Target, a LytTR family DNA-binding domain-containing protein from Intestinibaculum porci: MKVKTNISPKFQETYAIICSDALNEEVEEAVAMLSHQSQPIVVLDRERQVILKPADIYMVKVEGRDVFIYTKQHRYLSRKRLYSMKEQVPDLLQISKSTLVNKAYLDCFEPGFSGSLLIKLENGLSDYVSRHYLPAFKKYLGL

Starting design, an 80-residue minibinder: GRRRRIRVRRRGNIIIIEAPDGVYAIRFRGRSRRARRLLIRILRRYGHLFTRRQLRLLQRVFSNARLRPILQAAFRILDQ

Predicted structure:
Amino acid sequence: MKVKTNISPKFQETYAIICSDALNEEVEEAVAMLSHQSQPIVVLDRERQVILKPADIYMVKVEGRDVFIYTKQHRYLSRKRLYSMKEQVPDLLQISKSTLVNKAYLDCFEPGFSGSLLIKLENGLSDYVSRHYLPAFKKYLGL
Amino acid sequence: GRRRRIRVRRRGNIIIIEAPDGVYAIRFRGRSRRARRLLIRILRRYGHLFTRRQLRLLQRVFSNARLRPILQAAFRILDQ
Repeated sequence: MKVKTNISPKFQETYAIICSDALNEEVEEAVAMLSHQSQPIVVLDRERQVILKPADIYMVKVEGRDVFIYTKQHRYLSRKRLYSMKEQVPDLLQISKSTLVNKAYLDCFEPGFSGSLLIKLENGLSDYVSRHYLPAFKKYLGL
Repeated sequence: GRRRRIRVRRRGNIIIIEAPDGVYAIRFRGRSRRARRLLIRILRRYGHLFTRRQLRLLQRVFSNARLRPILQAAFRILDQ
């Protein structure tokens, strides 16, 4: 990777711009080093690659054979499987076989059918906690 | 147990309500109208089962004009 620097008292903060024709391994390694993060979260918006921060993620859901990442207002196709997202983003809590939710954005929950729970997130997304995943959810709540 | 009673706990900014039909949770420092409407539904359905201490806890953590009449009605039932 070629490097240029621009040093001037006019800059109020230090930042970096990485220019490349693709989001390849070289770019991912550089982003991780400069941000003190282990890996970027790469998602797809049609034909474009978009980088998300962990805090942008509200929900990750398997829909058919695809994994979708939901932010506050948008949905993106994930390049990573559900398990990999759970490992990479510590705030993601699994609520069913197919769904992770970011516990930082839980708004409320209420009883559902047959002992399930309906969870609602702060942006209006909702889903059910299946019976298998209830113990982890109760532990988060201190029950 | 199996008795018709309400338990109320606080965990950080979340209120947990164990009601006869199950468990509810409500983030009380958020500005969500959804969470407040849920609390209103719980109080309308089960308000007569809350203790005075529990109603005072809810009054302290939720600052909402729409909750005031419902909480006052629940307090009146307890005073009878």

The site centered on a target strand running from Asp107 to Pro111, with Leu141 and Leu143 nearby. The binder's third strand paired with it through backbone hydrogen bonds, Ala25 to Phe109 and Arg27 to Asp107. From the binder's first helix, Arg34 and Arg41 formed salt bridges with target Asp107 and Glu110, respectively. Throughout, residues numbered above 100 are the target's and the rest are the binder's.

All structures and binding effects here were computed rather than measured, and may be mistaken. Each mutant was made from, and compared with, the best design so far, the incumbent.

## Mutant 1: R34K

Looking at R34K, the predicted binding verdict was unfavorable. Arg34, on the first helix, had formed a salt bridge with target Asp107, touched Cys108 and Lys120, and hydrogen-bonded to the Leu121 backbone. Lysine kept the charge, but the mutant could not be placed reliably on the target, so the cause remained unclear.

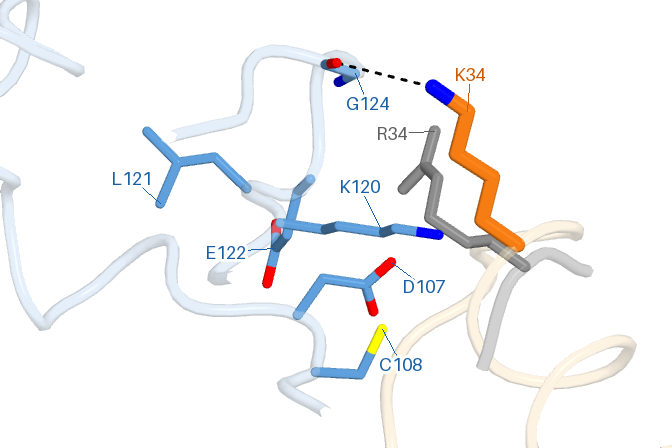
R34K beside target Asp107, Lys120 and Leu121, with the old side chain in gray, the new one in orange and target residues in blue. The close-ups each come from a single predicted structure, whose polar contacts are dashed; only those that persist from model to model count as bonds in the text.

## Mutant 2: I14W

The I14W variant was predicted to associate with the target more readily than the incumbent. Ile14, on the second strand, had only grazed target Leu141. Tryptophan lay against Leu106, Asp107, Cys108 and Leu141, suggesting that its broad ring covered a largely nonpolar patch beyond isoleucine's reach. This mutant became the incumbent.

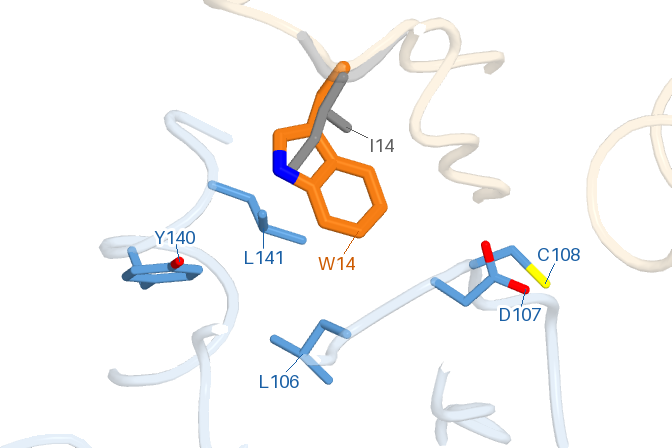
I14W with target Leu106, Asp107, Cys108 and Leu141.

## Mutant 3: R9F

Bearing R9F, the binder was predicted to bind with about unchanged strength. On the first strand, phenylalanine kept Arg9's contact with target Leu143 but could not make its hydrogen bond to the Gly142 backbone. Elsewhere, binder Val23 lost Leu143 and Arg27 gained a bond to the target's Lys103 backbone. Gains and losses may have canceled, and the change was not kept.

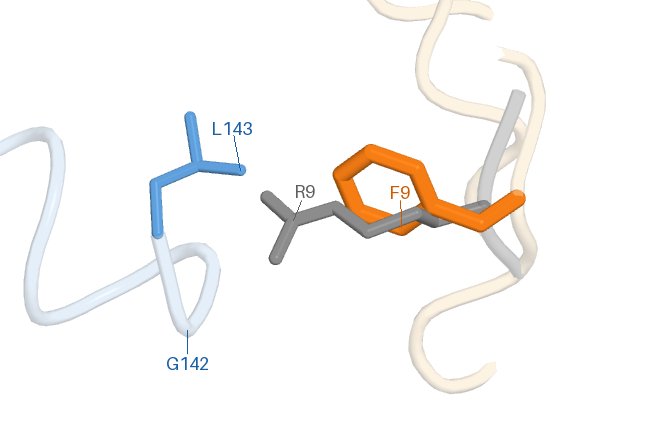
R9F next to target Gly142 and Leu143.

## Mutant 4: R11Y, Y24F, R41K

For R11Y, Y24F and R41K together, the computed verdict on binding was unfavorable. Tyr11, on the first strand, still touched target Leu141 and Gly142. Phe24, on the third, still rested against Glu110 and Pro111, and Lys41 kept the salt bridge to Glu110. These preserved contacts did not explain the decline.

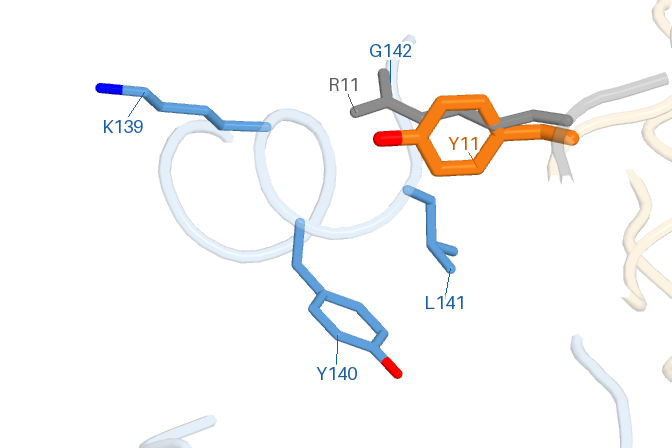
R11Y near target Leu141 and Gly142.

## Mutant 5: R9H, L38H, R41W

The variant combining R9H, L38H and R41W was expected to associate less readily than the incumbent. His9 lost the bond to target Gly142 and only brushed Leu143. His38, on the first helix, kept leucine's contacts with Cys108 and Glu110 and added a hydrogen bond to Glu110, while Trp41 gave up the salt bridge there. Partly burying a polar ring at position 38 may have been costly, but no change was isolated.

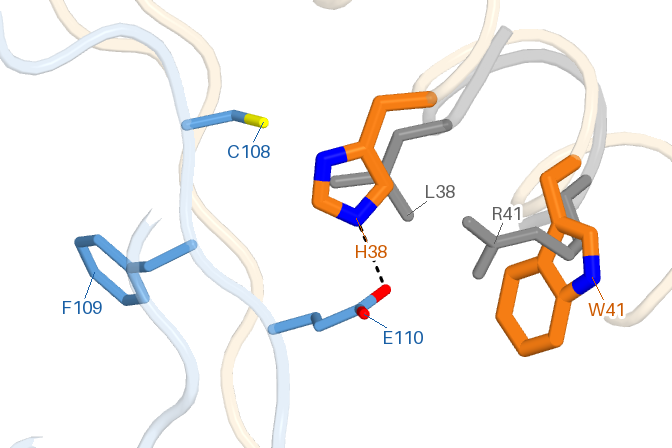
L38H and R41W facing target Cys108, Phe109 and Glu110.

## Mutant 6: R27L, S32D, R41A

With R27L, S32D and R41A, the binder was predicted to bind far less strongly, and no dependable complex emerged. Arg27 had hydrogen-bonded to the target's Leu106 backbone, loop residue Ser32 to Asp107, and Arg41 had paired with Glu110. The changes removed two positive charges and put a negative one near Asp107, plausibly a poor match for this acidic strand.

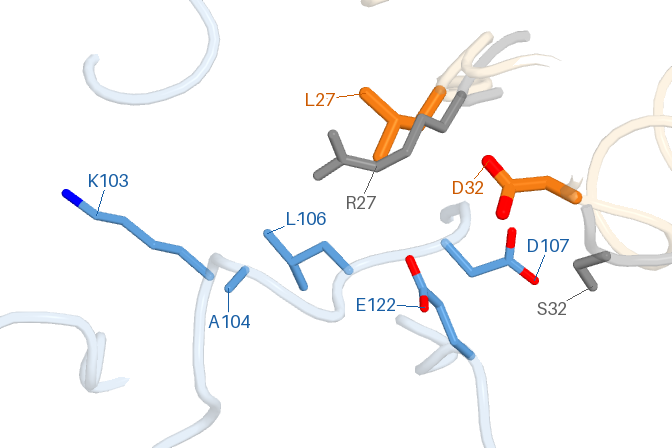
R27L and S32D around target Leu106, Asp107 and Glu122.

## Mutant 7: Y24H

On Y24H, the modelled binding verdict was unfavorable. Tyr24 had rested against target Glu110 and Pro111, whereas histidine reached only Pro111. Aromatic faces stack well on proline, and the smaller, more polar ring may have covered this spot less effectively.

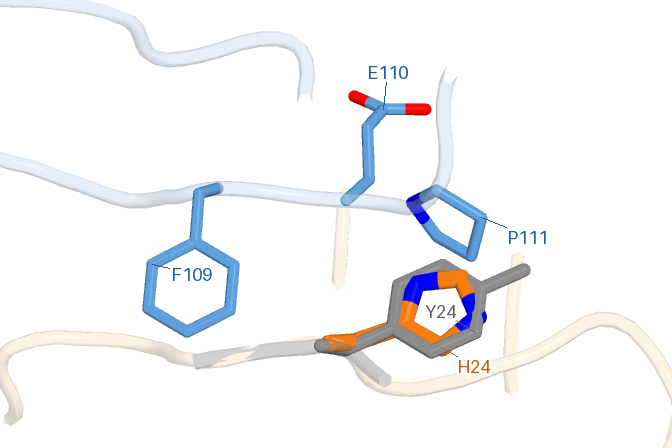
Y24H alongside target Glu110 and Pro111.

## Mutant 8: V23I, Y24H, R34A

The V23I, Y24H and R34A variant was predicted to associate about as readily as the incumbent, which stayed. On the third strand, Ile23 met target Phe109 where valine had met Leu143, and His24 this time touched both Glu110 and Pro111. Ala34 lost arginine's salt bridge and hydrogen bond, so Arg34 appeared dispensable in this combination. Ile23 may have offset the losses, though it was not tested alone.

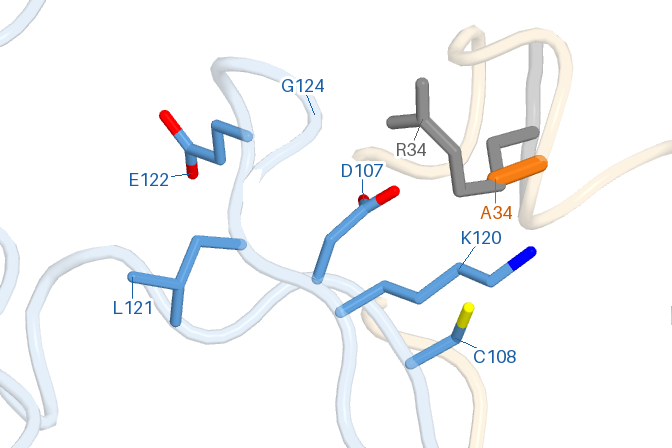
R34A with target Asp107, Cys108, Lys120 and Leu121.

## Mutant 9: A25P

Carrying A25P, the binder was expected to hold the target far less strongly. Ala25 had touched target Phe109 and shared a backbone hydrogen bond with it. The mutant yielded no trustworthy arrangement on the target. Proline lacks an amide hydrogen and distorts strands, so it probably disrupted the pairing.

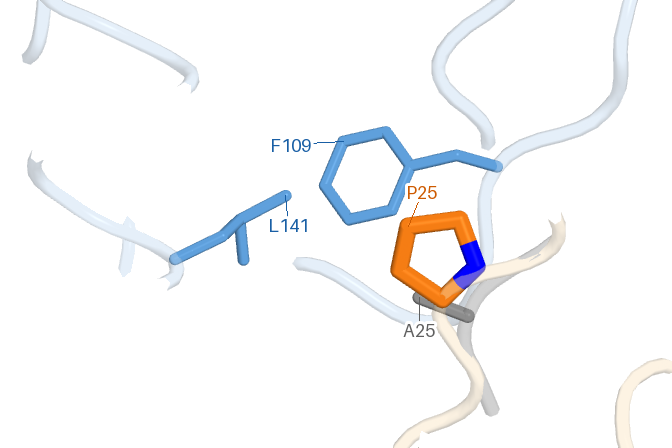
A25P near target Phe109 and Leu141.

## Mutant 10: A25V

For A25V, the predicted binding verdict was unfavorable. Valine kept both the backbone bond and the contact with target Phe109, so no lost interaction accounted for the result. Although valine usually suits strands, its branched side chain may have crowded the target's ring.

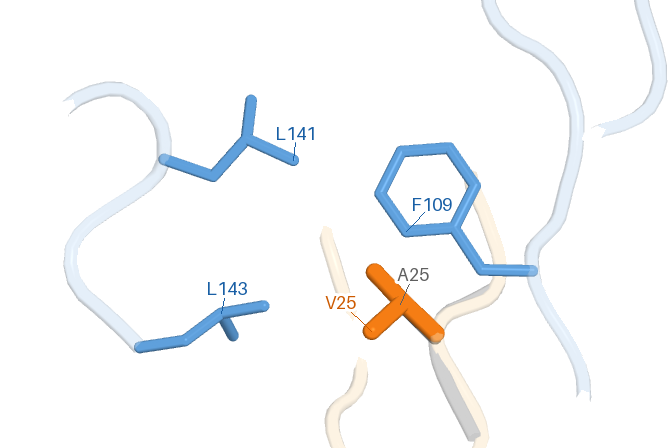
A25V beside target Phe109, Leu141 and Leu143.

## Mutant 11: Y24R

The Y24R variant was computed to associate less readily than the incumbent. Arginine touched target Glu110 and Pro111 as tyrosine had, but formed no salt bridge with the glutamate. Binder Arg9 also lost its bond to target Gly142. A flexible, charged chain was perhaps a poorer cover for proline than tyrosine's ring.

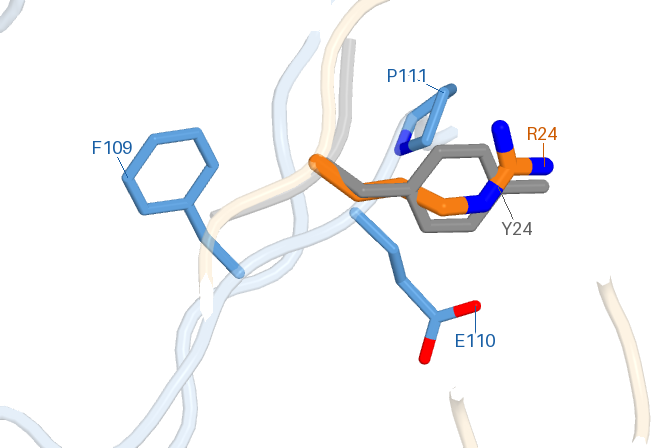
Y24R against target Glu110 and Pro111.

## Mutant 12: S32F

Bearing S32F, the binder had essentially the same predicted affinity. Serine's hydrogen bond to target Asp107 disappeared, and phenylalanine found no lasting contact. That loop bond apparently contributed little. The incumbent stayed.

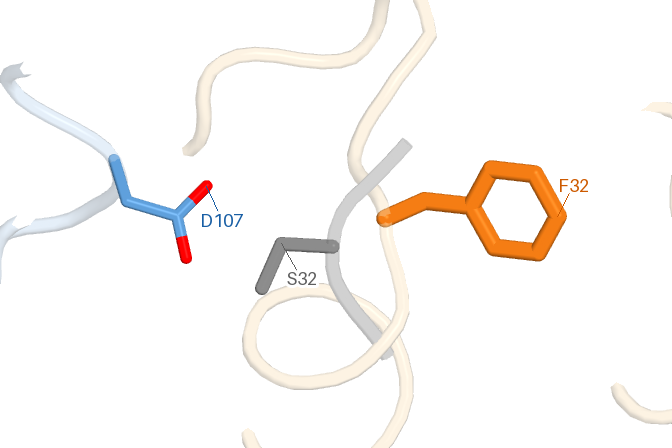
S32F and target Asp107.

## Mutant 13: R9Y, S32Y, R34H

Looking at R9Y, S32Y and R34H, the predicted binding verdict was neutral. Tyr9 only skimmed target Leu143, and Tyr32 lost the bond to Asp107. His34 gave up the salt bridge but hydrogen-bonded to Asp107 through its own backbone and to the backbone of target Gly124. These positions seemed fairly tolerant, and the changes were not kept.

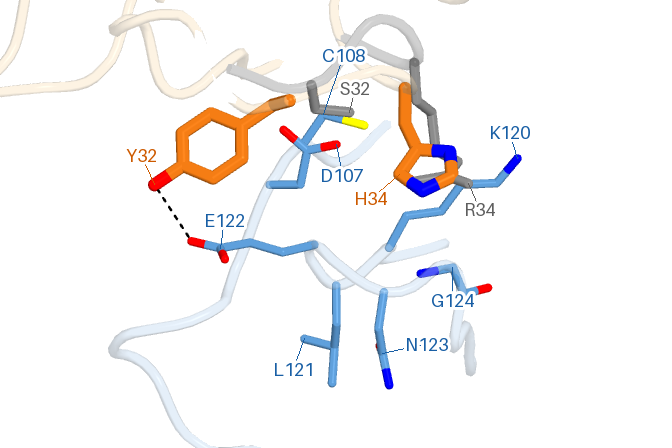
R34H and S32Y near target Asp107, Lys120 and Gly124.

## Mutant 14: A25G

The A25G variant was predicted to associate far more readily than the incumbent. Glycine lost the side-chain contact with target Phe109 but kept the backbone bond. Binder Ile16 now reached Phe109, while Arg27 and Arg34 gained bonds to the target backbone at Lys103 and Glu122, respectively. Binder Arg9 lost its Gly142 bond, and Val23 its Leu143 contact.

Given the valine result, even alanine's methyl group had probably been in the way, and removing it may have let the strands settle closer. This mutant, carrying I14W and A25G, became the incumbent.

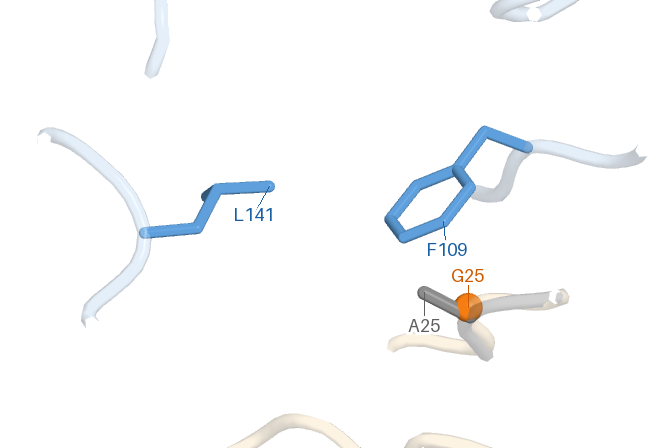
A25G beside target Phe109 and Leu141.

## Mutant 15: I40A, R56E, Q59R

With I40A, R56E and Q59R, the binder's modelled binding strength was about unchanged. These positions, on the first and second helices, made no persistent target contact before or after. Binder Arg34 lost its links to target Asp107 and Leu121 without evident cost. The incumbent was retained.

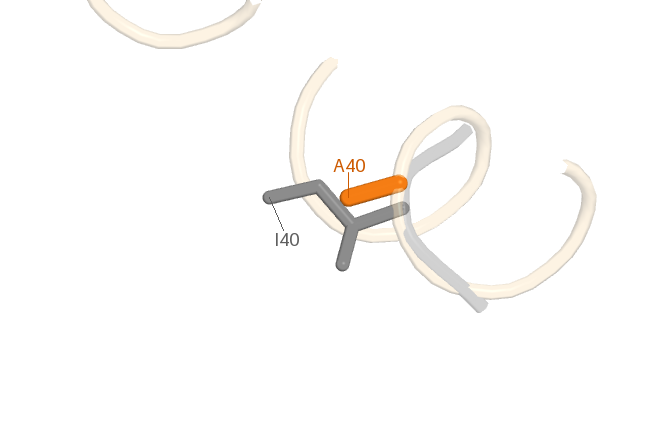
I40A, with no target residue close enough to be drawn.

## Mutant 16: Y24M, R27Y, L38H

For Y24M, R27Y and L38H, the predicted binding verdict was strongly unfavorable. Met24 kept target Glu110 but lost Pro111, and His38 traded its Glu110 contact for a hydrogen bond to Asp107. Tyr27 preserved the strand pairing but lost arginine's bonds to the backbone of Lys103, Ala104 and Leu106. Arginine is well suited to donating hydrogen bonds to such clustered carbonyls, so that loss was a plausible cause, though the three changes could not be separated.

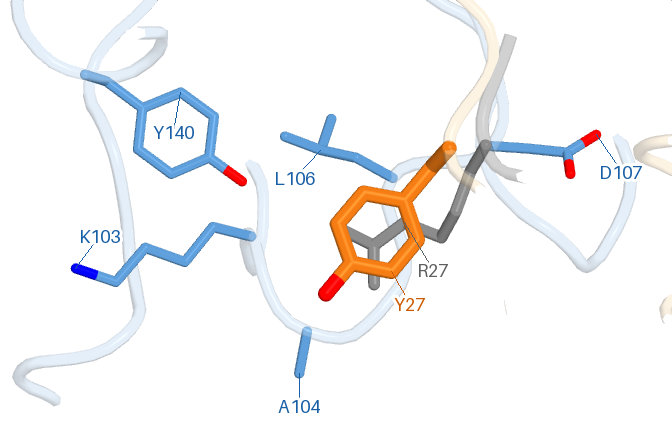
R27Y with target Lys103, Ala104, Leu106 and Asp107.

## Mutant 17: R41A

The R41A variant was expected to associate about as readily as the incumbent, and was not kept. Alanine lost the salt bridge to target Glu110 and made no replacement contact. Exposed salt bridges often add little because water competes for both charges. This pointed toward R27L or S32D as the trouble in mutant 6, although the incumbent had changed since then.

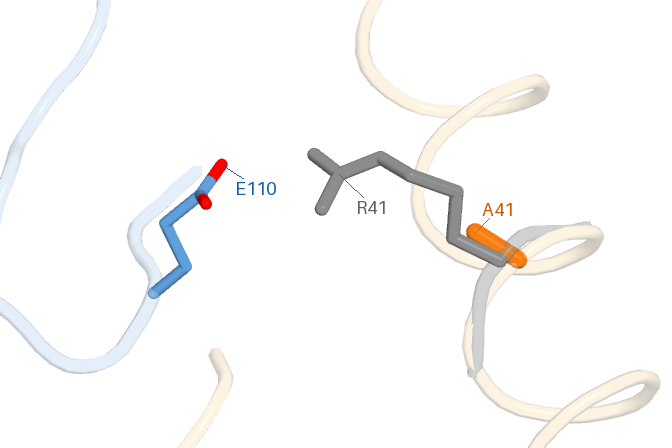
R41A opposite target Glu110.

## Mutant 18: R9F, V23I, G30S

Bearing R9F, V23I and G30S, the binder was predicted to bind more strongly. Phe9 rested on target Leu143, and Ile23 on Phe109 and Leu117, all of which the old side chains had only grazed. In the loop, Ser30 added a hydrogen bond to Asp107 where glycine had made no lasting contact. Binder Trp14 also gained a bond to target Tyr140, while Ile16 lost Leu143. Fuller nonpolar contact and the new bonds may both have helped, but no single change could be credited. This mutant became the incumbent.

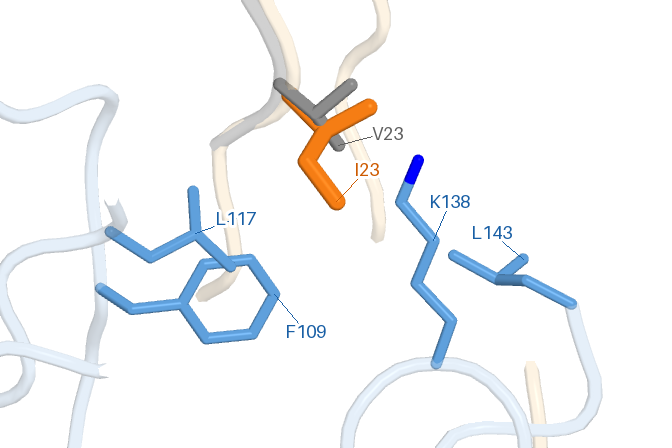
V23I among target Phe109, Leu117 and Leu143.

## The resulting design

Mutant 18 was the best overall, carrying R9F, I14W, V23I, A25G and G30S. Its predicted binding was far better than the starting design's, and its interface was modelled with confidence.

Final sequence: GRRRRIRVFRRGNWIIIEAPDGIYGIRFRSRSRRARRLLIRILRRYGHLFTRRQLRLLQRVFSNARLRPILQAAFRILDQ

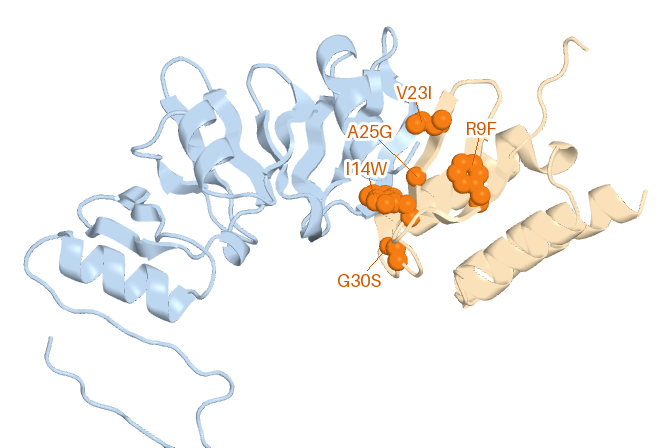
The whole final complex, with the target in pale blue, the binder in pale orange and the side chains that differ from the start as orange spheres.

## What this target wanted

The predictions favored a binder strand paired with target Asp107 and Phe109 through positions 27 and 25. Glycine did best at 25, apparently because the target left little room there. Tryptophan at 14, covering the patch around target Leu106, Cys108 and Leu141, was the other individually supported gain. Tyrosine at 24, against Pro111, outperformed both single replacements.

The predictions also favored keeping Arg27 for the target's backbone carbonyls and Leu38 against Cys108, and adding Phe9, Ile23 and Ser30, although that support came only from combined changes. Ser32 and Arg41 could each be replaced at little computed cost. Position 34 accepted alanine or histidine in combinations, yet lysine alone fared worse.

The changes to avoid, by these predictions, were proline or added bulk at 25, histidine or arginine alone at 24, lysine at 34 and, less certainly, loss of Arg27, histidine at 38 or a negative charge near target Asp107.